A nanobody on a pectinesterase inhibitor domain, round by round

Our target today is a pectinesterase inhibitor domain-containing protein from Vanilla planifolia, possibly just one domain of it. Its sequence is: MAPSTISFLFLLLPLLNPASAADTLVDTCNQCAATNPNINSTLCVSLLSGSVPKNWTTPPSLSDLGALAVSVAIANATAAFSAAGKLLESPQESAAYGKACLEDCKGQFDDAVSRLEDSVRAMNAGRIKDARTWISAAAASSTTCEDCFAEKGDDFPLKKESADLAVTLRISLAIAALLDG

The binder is a nanobody, a single antibody domain that reaches its target through three loops, CDR1, CDR2 and CDR3. We start from this parent sequence: QVQLVESGGGLVQAGGSLRLSCAASERRFRLIASGWFRQAPGKEREFVAAIQNVLGVTDYADSVKGRFTISRDNNKNTISLQMNSLKPEDTAVYYCAAKSDSEYDLSPEAFDHWGQGTQVTVSS

Here is the predicted structure of the unmutated complex.
């Protein structure tokens, strides 16, 4: 075999600019919207961006963004719980059926918070299928609360809170689905 | 109603250490972020440290970085502030605070639950 000469080529490695948390969030929201027709990527970014920690110094992982989305959902479920409680204390709530629905809604949103906390623990442990199950269980709570009022054709007094929770739960599920597979 | 209860304040010599703790009185309360603020006589309440309970991300005022450590006990719904290398300038009433919304805003106005405060006095 003939001897070969080794030539050293100086290869310029491209300088990698670290992705910001905002850039990673936009990319993740775009992926969620690409696979889920019920998710708007602009809305996804707007709902999560205000909760991004300023001191996230490395690009967040997909798991970090999943936990962020679930933390927003926990805040929304907690707000829904509190809103139902305030309505129960209001002198304007007088109908027995409406009061019963609000008491059920409080229970449903309290359960939703607990399931979302379970989902964070599962996600941190790498048990993504369990996390998806817990997020789905929390989503059922919002639907159950609304259905109570709809059964008698009553106005839904927690429409904003339930909608805010439902959107953040859809985003949370979409990110968990990306993690799962 | 949610009550936050601080403990661990007191008098310590400069260079010493104290550990503050804060517990919520109702277990159903879900805190998204918790933190510590302090107020010296005649001064505005200032941010000291915070932890985002779900993400575990911590934040510190520049004046305390490297000396103070905030932590959360996942089992007890409590947060702690370990204060090392204390200086007379750290003398203040320290307040535990918490917020239930997820917005990343660490100004005092963003916190909706407050403790009664605990006095920390650092002698020279």
């Amino acid at each position: 075999m003939a001897p070969s000469t080794i030539s050293f080529l100086f290869l310029l490695l491209p300088l990698l600019n670290p992705a910001s948390a905002a850039d990673t969030l936009v990319d993740t929201c775009n992926q969620c919207a690409a696979t889920n027709p019920n998710i708007n990527s602009t809305l996804c970014v707007s709902l999560l961006s205000g909760s991004v920690p300023k001191n996230w110094t490395t690009p967040p992982s997909l798991s970090d963004l999943g936990a962020l989305a679930v933390s927003v959902a926990i805040a929304n479920a907690t707000a829904a719980f509190s809103a139902a409680g305030k309505l129960l204390e209001s002198p304007q709530e007088s109908a027995a059926y409406g009061k019963a629905c609000l008491e059920d809604c409080k229970g449903q949103f309290d359960d939703a918070v607990s399931r979302l906390e379970d989902s964070v623990r599962a996600m941190n442990a790498g048990r993504i299928k369990d996390a998806r199950t817990w997020i789905s269980a929390a989503a059922a709570s919002s639907t159950t609360c609304e259905d109570c009022f709809a059964e008698k054709g009553d106005d839904f007094p927690l429409k904003k809170e339930s909608a805010d929770l439902a959107v953040t739960l859809r985003i949370s599920l979409a990110i968990a689905a990306l993690l799962d597979g | 109603q949610v009550q936050l209860v601080e403990s661990g304040g007191g008098l310590v010599q400069a260079g010493g250490s104290l550990r503050l703790s804060c517990a919520a009185s109702e277990r159903r309360f879900r805190l998204i972020a918790s933190g510590w603020f302090r107020q010296a006589p005649g001064k505005e309440r200032e941010f000291v440290a915070a932890i985002q309970n779900v993400l575990g991300v911590t934040d510190y005022a520049d004046s305390v970085k490297g000396r103070f450590t905030i932590s959360r006990d996942n089992n007890k719904n409590t947060i702690s502030l370990q204060m090392n290398s204390l200086k007379p300038e750290d003398t203040a009433v320290y307040y535990c605070a918490a917020k239930s919304d997820s917005e990343y805003d660490l100004s005092p106005e963003a916190f909706d639950h407050w403790g009664q405060g605990t006095q920390v006095t650092v002698s020279s």

I number residues sequentially along each chain, not by an antibody scheme. Every structure and every verdict on binding in this talk is computed; none of it is measured.

So how does the starting design sit in its model? It lies on a mostly helical face of the target, beside a loop running from Val52 to Trp56. In CDR1, Arg30 makes salt bridges with the target's Asp110 and Glu117, and Ile32 rests on Ile74 and Ala75. In CDR2, Gln52 hydrogen-bonds to Ser71, Val54 touches Ser71 and Val120, Leu55 meets Pro53, Trp56, Ala67 and Leu68, and Val57 covers Pro53 and Trp56. In CDR3, Ser102 hydrogen-bonds to Ser51, Glu103 lies against Gly50, and Tyr104 spans Ser51 to Lys54 while pairing backbone to backbone with Gly50.

We open in CDR3. Shown here is this binder carrying leucine in place of Tyr104, which is predicted to bind the target far less well than the parent sequence. Tyr104 covers Ser51, Val52, Pro53 and Lys54. With leucine, the model no longer settles on a placement we can trust. Leucine is greasy but has neither the aromatic ring nor the hydroxyl, and that probably matters on this mixed surface. The parent sequence stays.

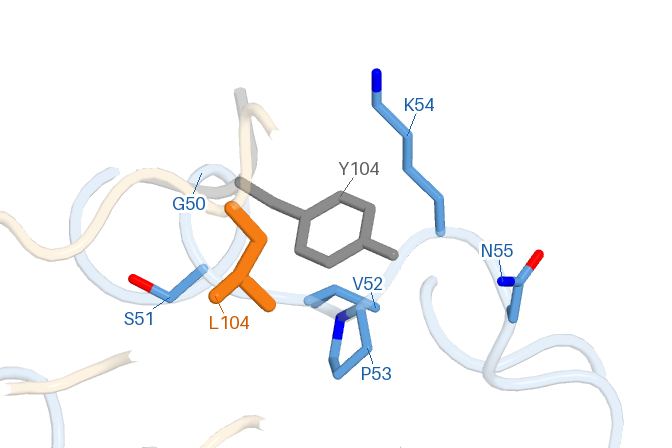
Leucine in place of Tyr104, near target residues Gly50, Ser51, Val52, Pro53, Lys54 and Asn55; the old side chain is gray, the new one orange and the target blue. Dashes in these pictures mark polar contacts in a single prediction; the text goes by what most predictions agree on, which may be fewer bonds.

The next round pairs two mutations. With tryptophan in place of Leu55 and glutamate in place of Tyr104, binding comes out much weaker than for the parent sequence, by prediction. Leu55 fills a greasy patch between Pro53, Trp56, Ala67 and Leu68, and Tyr104 covers the neighboring loop. The variant has no reliable pose. One change adds bulk and the other swaps an aromatic ring for a negative charge; either could hurt, and this round can't separate them. We keep the parent sequence.

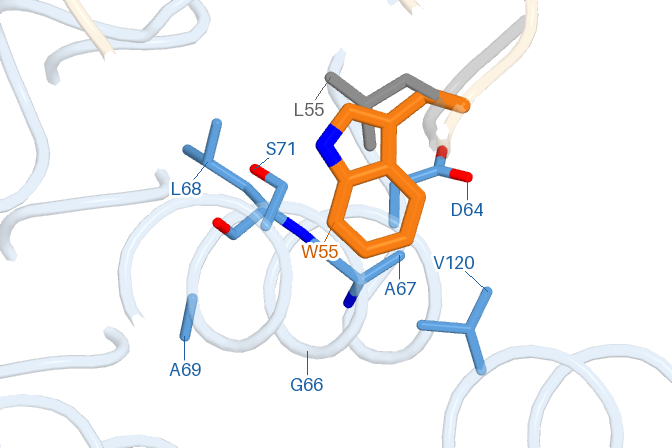
Tryptophan in place of Leu55, laid onto the earlier design's pose, with target residues Asp64, Gly66, Ala67, Leu68, Ala69, Ser71 and Val120.

Now to CDR1, with a partner in CDR3: glutamine in place of Arg30 and aspartate in place of Ser100. This binder is predicted to hold the target about as well as the parent sequence does. Arg30 gives up its salt bridges to Asp110 and Glu117, and Gln30 makes only slight contact. Residue 100 sits at the edge before and after. Meanwhile the binder's Arg28 forms a salt bridge with Asp110, which may make up for part of the lost charge pairing. With no gain, the parent sequence stands.

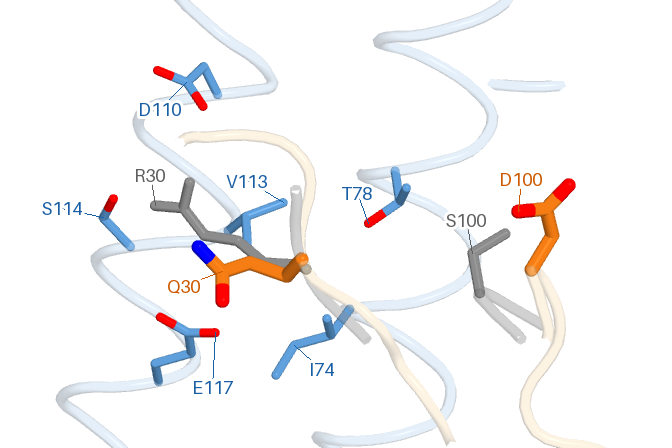
Glutamine in place of Arg30 and aspartate in place of Ser100, near target residues Ile74, Thr78, Asp110, Val113, Ser114 and Glu117.

Back in CDR3, we put glycine in place of Ser102. The likely effect is that binding gets much weaker. Ser102 hydrogen-bonds to Ser51 through both backbone and side chain, and it rests on Val72. In the new model the whole binder sits differently, and Gly102 only grazes Thr133. Glycine has no side chain to offer Val72, which may be part of the loss. The parent sequence is unchanged.

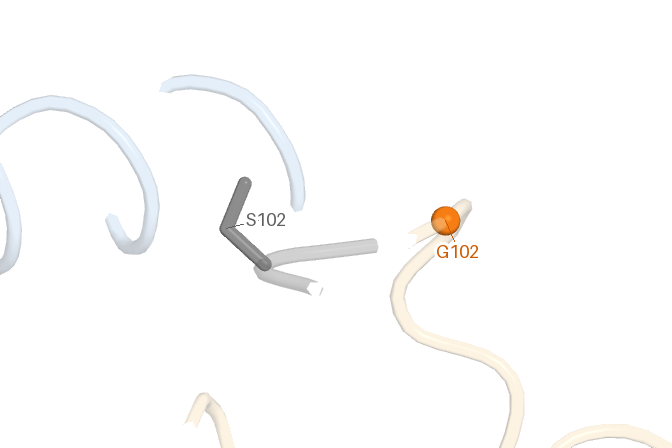
Glycine in place of Ser102, with the old binder laid onto the new pose and no target residue close enough to be drawn.

This round's binder carries methionine in place of Ser34 and threonine in place of Gln52, and it is predicted to fall far short of the parent sequence. Ser34, in CDR1, has no lasting contact with the target. Gln52, in CDR2, hydrogen-bonds to Ser71. Threonine is shorter and may not reach that serine, but methionine arrives at the same time and no dependable pose comes back, so the cause stays open. Neither mutation is kept.

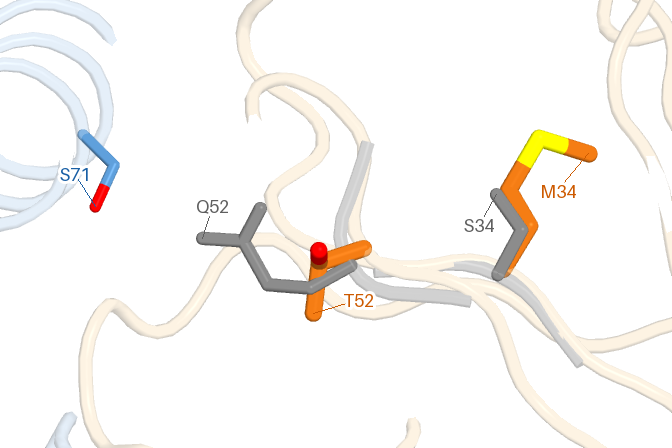
Threonine in place of Gln52 and methionine in place of Ser34, laid onto the earlier design's pose, with target residue Ser71.

Two of those loops change again, with tyrosine in place of Gln52 and glutamine in place of Ser102. Binding comes out weaker than for the parent sequence in the prediction, a plain loss rather than a collapse. Tyr52 no longer holds Ser71. Gln102 keeps a backbone hydrogen bond to Ser51 and touches Ser51, Ser71 and Val72, while the binder's Val54 picks up Ile74. The lost polar contact at Ser71 is a plausible culprit, though the pair can't prove it. We stay with the parent sequence.

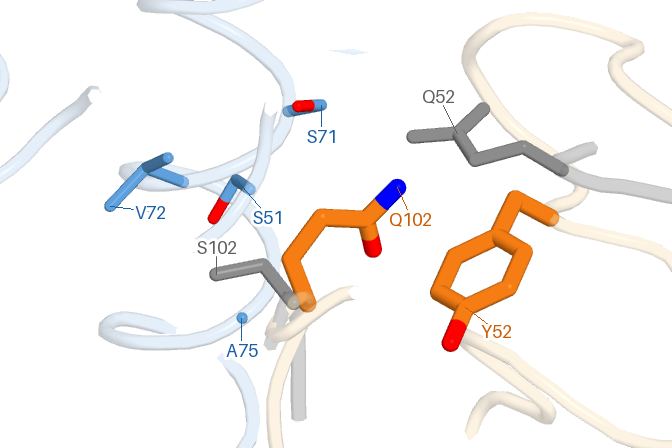
Glutamine in place of Ser102 and tyrosine in place of Gln52, near target residues Ser51, Ser71, Val72 and Ala75.

Next, the end of CDR2: tyrosine in place of Asp59. Prediction says this binds the target much more loosely. That should make us pause, because Asp59 merely brushes Asn55 in the starting model. Tyrosine is far larger and carries no charge, which may not suit this edge, but with no trustworthy pose the contacts don't explain so large a drop. Asp59 stays.

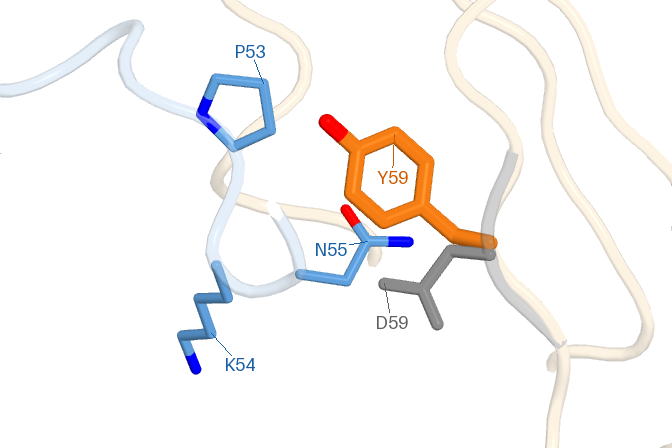
Tyrosine in place of Asp59, laid onto the earlier design's pose, with target residues Pro53, Lys54 and Asn55.

We return to Leu55 and Ser102 together, with methionine at the first and valine at the second. The likely effect of this pair is that binding gets much weaker. Both replacements are greasy, and methionine is not far from leucine in size. Still, the model finds no convincing placement. Valine can't offer the hydroxyl that Ser102 uses at Ser51, but whether that counts here, or whether Leu55 matters more, we can't tell. The parent sequence holds.

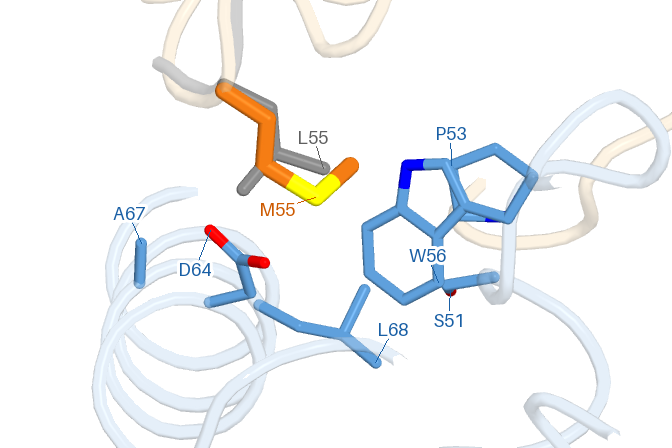
Methionine in place of Leu55, near target residues Ser51, Pro53, Trp56, Asp64, Ala67 and Leu68.

Staying in CDR2, shown here is the binder with threonine in place of Val57 and asparagine in place of Asp59, which is expected to bind far worse than the parent sequence. Val57 lies against Pro53 and Trp56, and Asp59 is beside Asn55. Threonine brings polarity to a greasy contact, and asparagine removes a charge. Each is a possible cause, neither is isolated, and the pose is again unreliable. Both mutations are dropped.

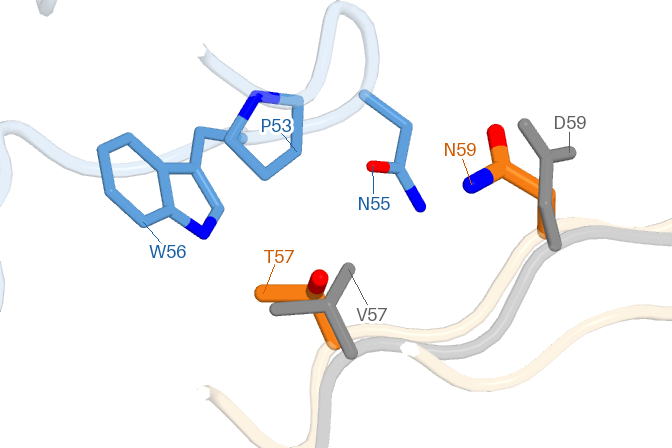
Threonine in place of Val57 and asparagine in place of Asp59, near target residues Pro53, Asn55 and Trp56.

Here is Asp59 by itself once more. With proline in its place, binding is predicted to come out much weaker than for the parent sequence. Proline removes the acid's charge and polarity, as tyrosine did, so losing the acid may be the common problem. The slight contact with Asn55 is too little to settle it, and the new pose can't be trusted. Aspartate remains.

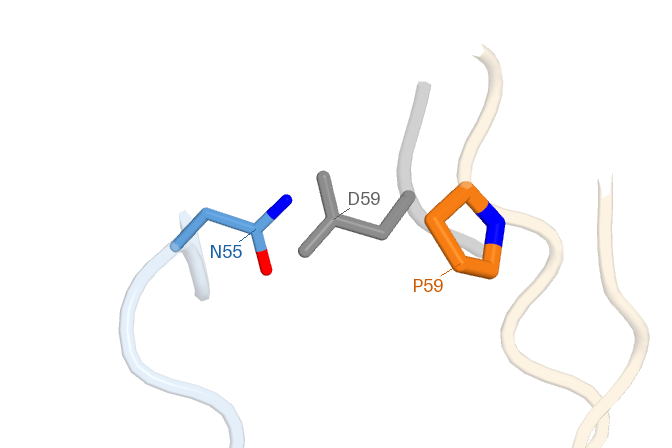
Proline in place of Asp59, near target residue Asn55.

Two positions earlier, we try proline in place of Val57. This binder is predicted to grip the target far more loosely. Val57 covers Pro53 and Trp56, and proline is nonpolar too, so lost greasiness is not an obvious explanation. No steady pose emerges, and the contacts leave the reason open. Val57 stays.

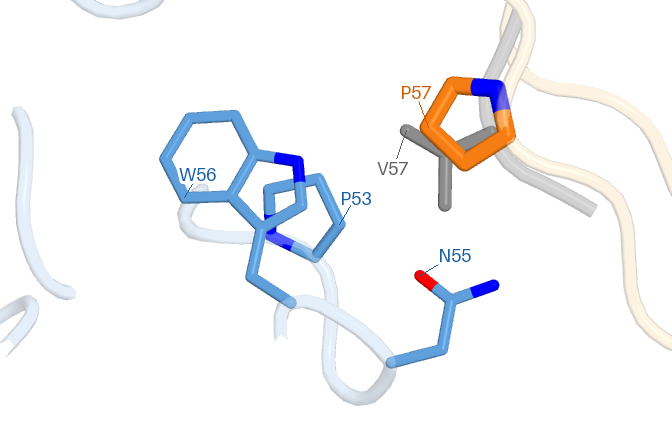
Proline in place of Val57, near target residues Pro53, Asn55 and Trp56.

Now the middle of CDR2, with isoleucine in place of Val54. The likely effect is that binding gets stronger. Val54 touches Ser71 and Val120; Ile54 keeps both and adds Ile74. The extra carbon probably fills a little more of this greasy surface. Arg30 loses its salt bridge with Asp110 in this model, yet the prediction still improves. This mutation is carried forward, so the parent sequence now has Ile54.

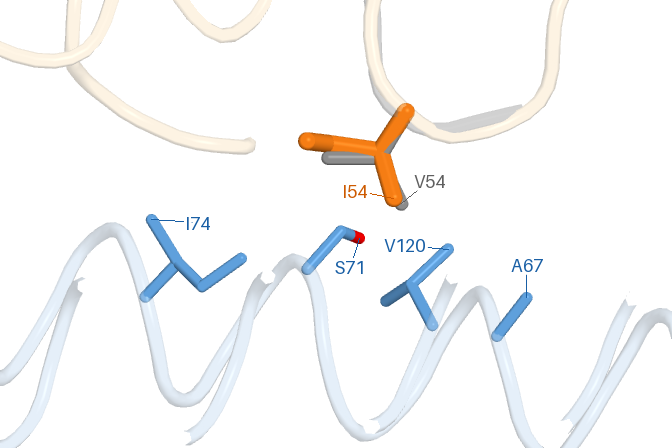
Isoleucine in place of Val54, near target residues Ala67, Ser71, Ile74 and Val120.

On that new parent sequence, shown here is the binder with alanine in place of Ser102, which is predicted to match it. The side chain's hydrogen bond to Ser51 goes, but the backbone one stays, and so does the contact with Val72. Alanine is small and keeps a methyl group, which seems to be enough here. As a tie, it isn't carried forward.

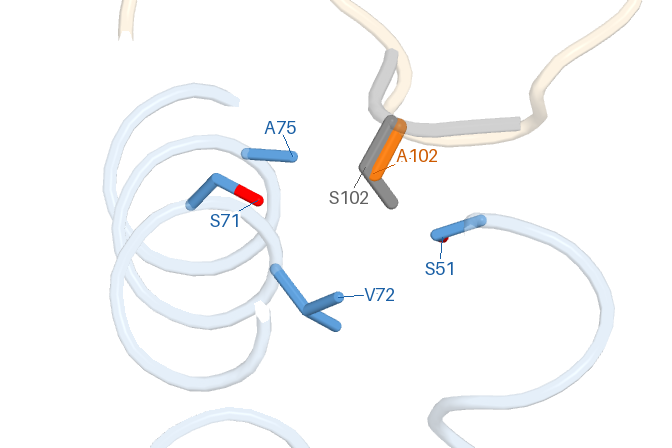
Alanine in place of Ser102, near target residues Ser51, Ser71, Val72 and Ala75.

With histidine in place of Leu55, tested alone, binding comes out much weaker than for the parent sequence, again by prediction. This time we can read the contacts: His55 keeps Pro53 but loses Trp56, Ala67 and Leu68. The binder's Asp59 gains a hydrogen bond to Asn55, which evidently doesn't compensate. Histidine is more polar than leucine, a likely poor match for this greasy patch. Leu55 stays.

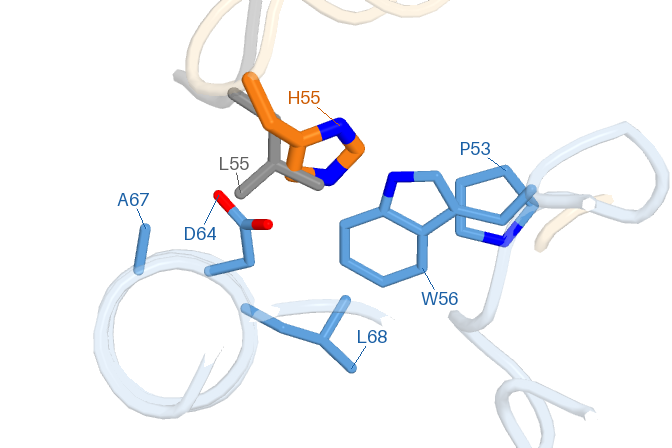
Histidine in place of Leu55, near target residues Pro53, Trp56, Asp64, Ala67 and Leu68.

The next pair is lysine in place of Asp59 and glycine in place of Glu103. The model expects this binder to hold the target far more loosely. Lysine reverses the charge beside Asn55, while glycine strips away the side chain that lies against Gly50. Either might do the damage, and without a credible pose we can't assign it. Neither is kept.

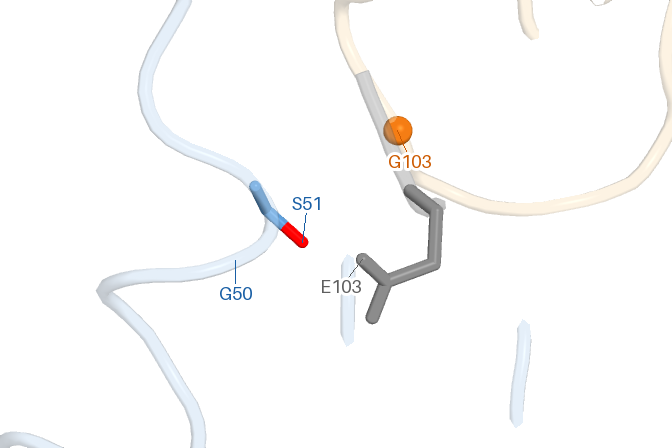
Glycine in place of Glu103, near target residues Gly50 and Ser51.

Then methionine in place of Arg30 and threonine in place of Asn53. The likely effect of the two together is that binding gets stronger. Arg30 enters this round with a salt bridge to Glu117 and contacts to Ile74 and Val113; Met30 has no lasting contact. Residue 53 touches nothing steadily before or after. What changes is next door: Arg27 now pairs with Glu117, though it also sits near the target's Arg121, and Arg28 reaches Thr78. Perhaps those arginines take over the charge work, but the credit can't be divided. Both mutations join Ile54 in the parent sequence.

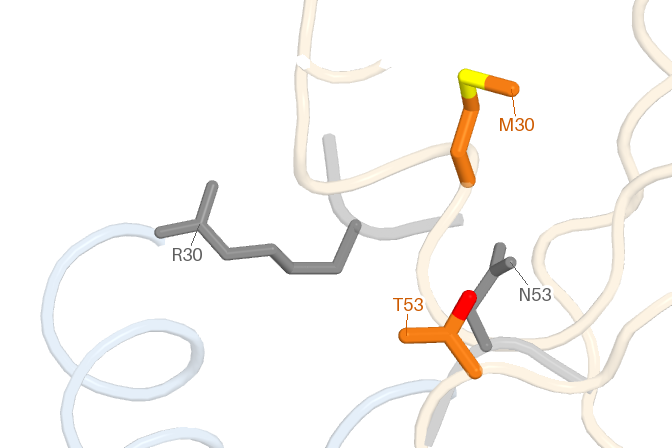
Methionine in place of Arg30 and threonine in place of Asn53, with the old binder laid onto the new pose and no target residue close enough to be drawn.

Alanine in place of Ser102 returns, now with glutamate in place of Pro108. Shown on this parent sequence, the pair is predicted to bind just about equally well. Ala102 again keeps the backbone hydrogen bond to Ser51 and the contact with Val72. Residue 108, in CDR3, has no steady contact either way, so an added charge there probably has little to act on. The parent sequence doesn't move.

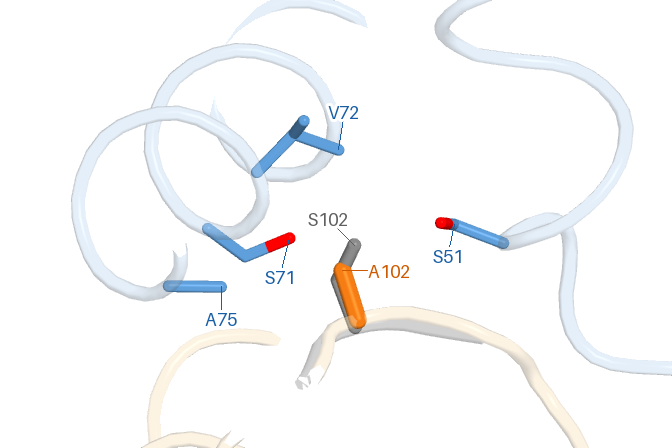
Alanine in place of Ser102, near target residues Ser51, Ser71, Val72 and Ala75.

The same alanine at 102 now comes with valine in place of Phe29. With this pair, binding comes out about equal to the parent sequence in the prediction. Phe29 touches Thr78 and Phe81, and the smaller Val29 holds neither steadily. Arg28 loses Thr78 and Ile32 loses Ser71, but Arg27 gains a hydrogen bond to Ser114 and Ile54 reaches Ala67. These gains may offset the losses. Neither mutation is adopted.

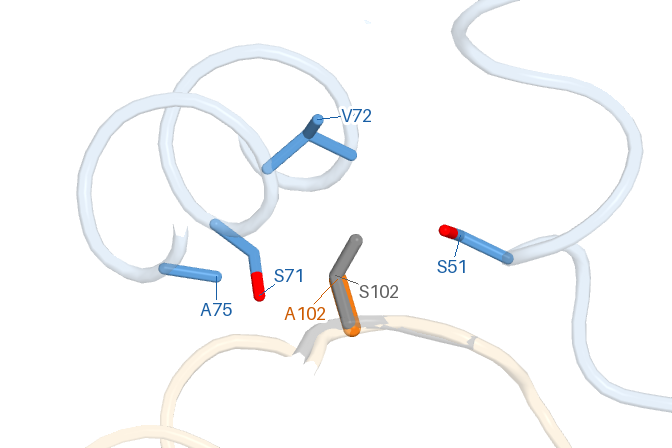
Alanine in place of Ser102, near target residues Ser51, Ser71, Val72 and Ala75.

That closes the series. The best design carries isoleucine at 54, methionine at 30 and threonine at 53, and it is predicted to bind far better than the starting design: QVQLVESGGGLVQAGGSLRLSCAASERRFMLIASGWFRQAPGKEREFVAAIQTILGVTDYADSVKGRFTISRDNNKNTISLQMNSLKPEDTAVYYCAAKSDSEYDLSPEAFDHWGQGTQVTVSS

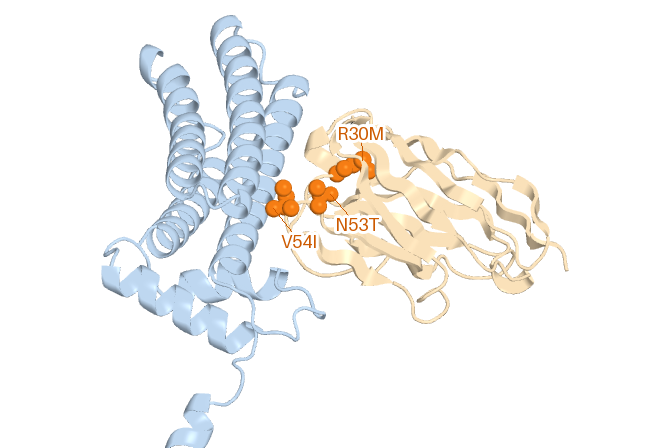
The whole final complex, with the target pale blue, the binder pale orange and the side chains that differ from the start as orange spheres.

So what does this target want from a binder? The predictions favor a greasy CDR2 center. Isoleucine at 54 improves on valine, and leucine at 55 should stay, since histidine alone is costly and the tryptophan and methionine pairs also fail. Keep valine at 57: proline alone does badly, and threonine does too, though in a pair.

In CDR3, keep tyrosine at 104 for the loop from Ser51 to Lys54. At 102, stay small but not as small as glycine; serine and alanine look equivalent, while glutamine and valine fail only in pairs. Keep aspartate at 59, where every replacement tried goes badly, two of them alone, for reasons the contacts don't show. Glutamine at 52 and glutamate at 103 are sensible to keep, but neither is tested by itself.

In CDR1, positive charge suits the target's acidic Asp110 and Glu117, and Arg27 and Arg28 appear able to supply it. Arginine at 30 therefore looks dispensable, with the caution that both of its replacements come with a partner.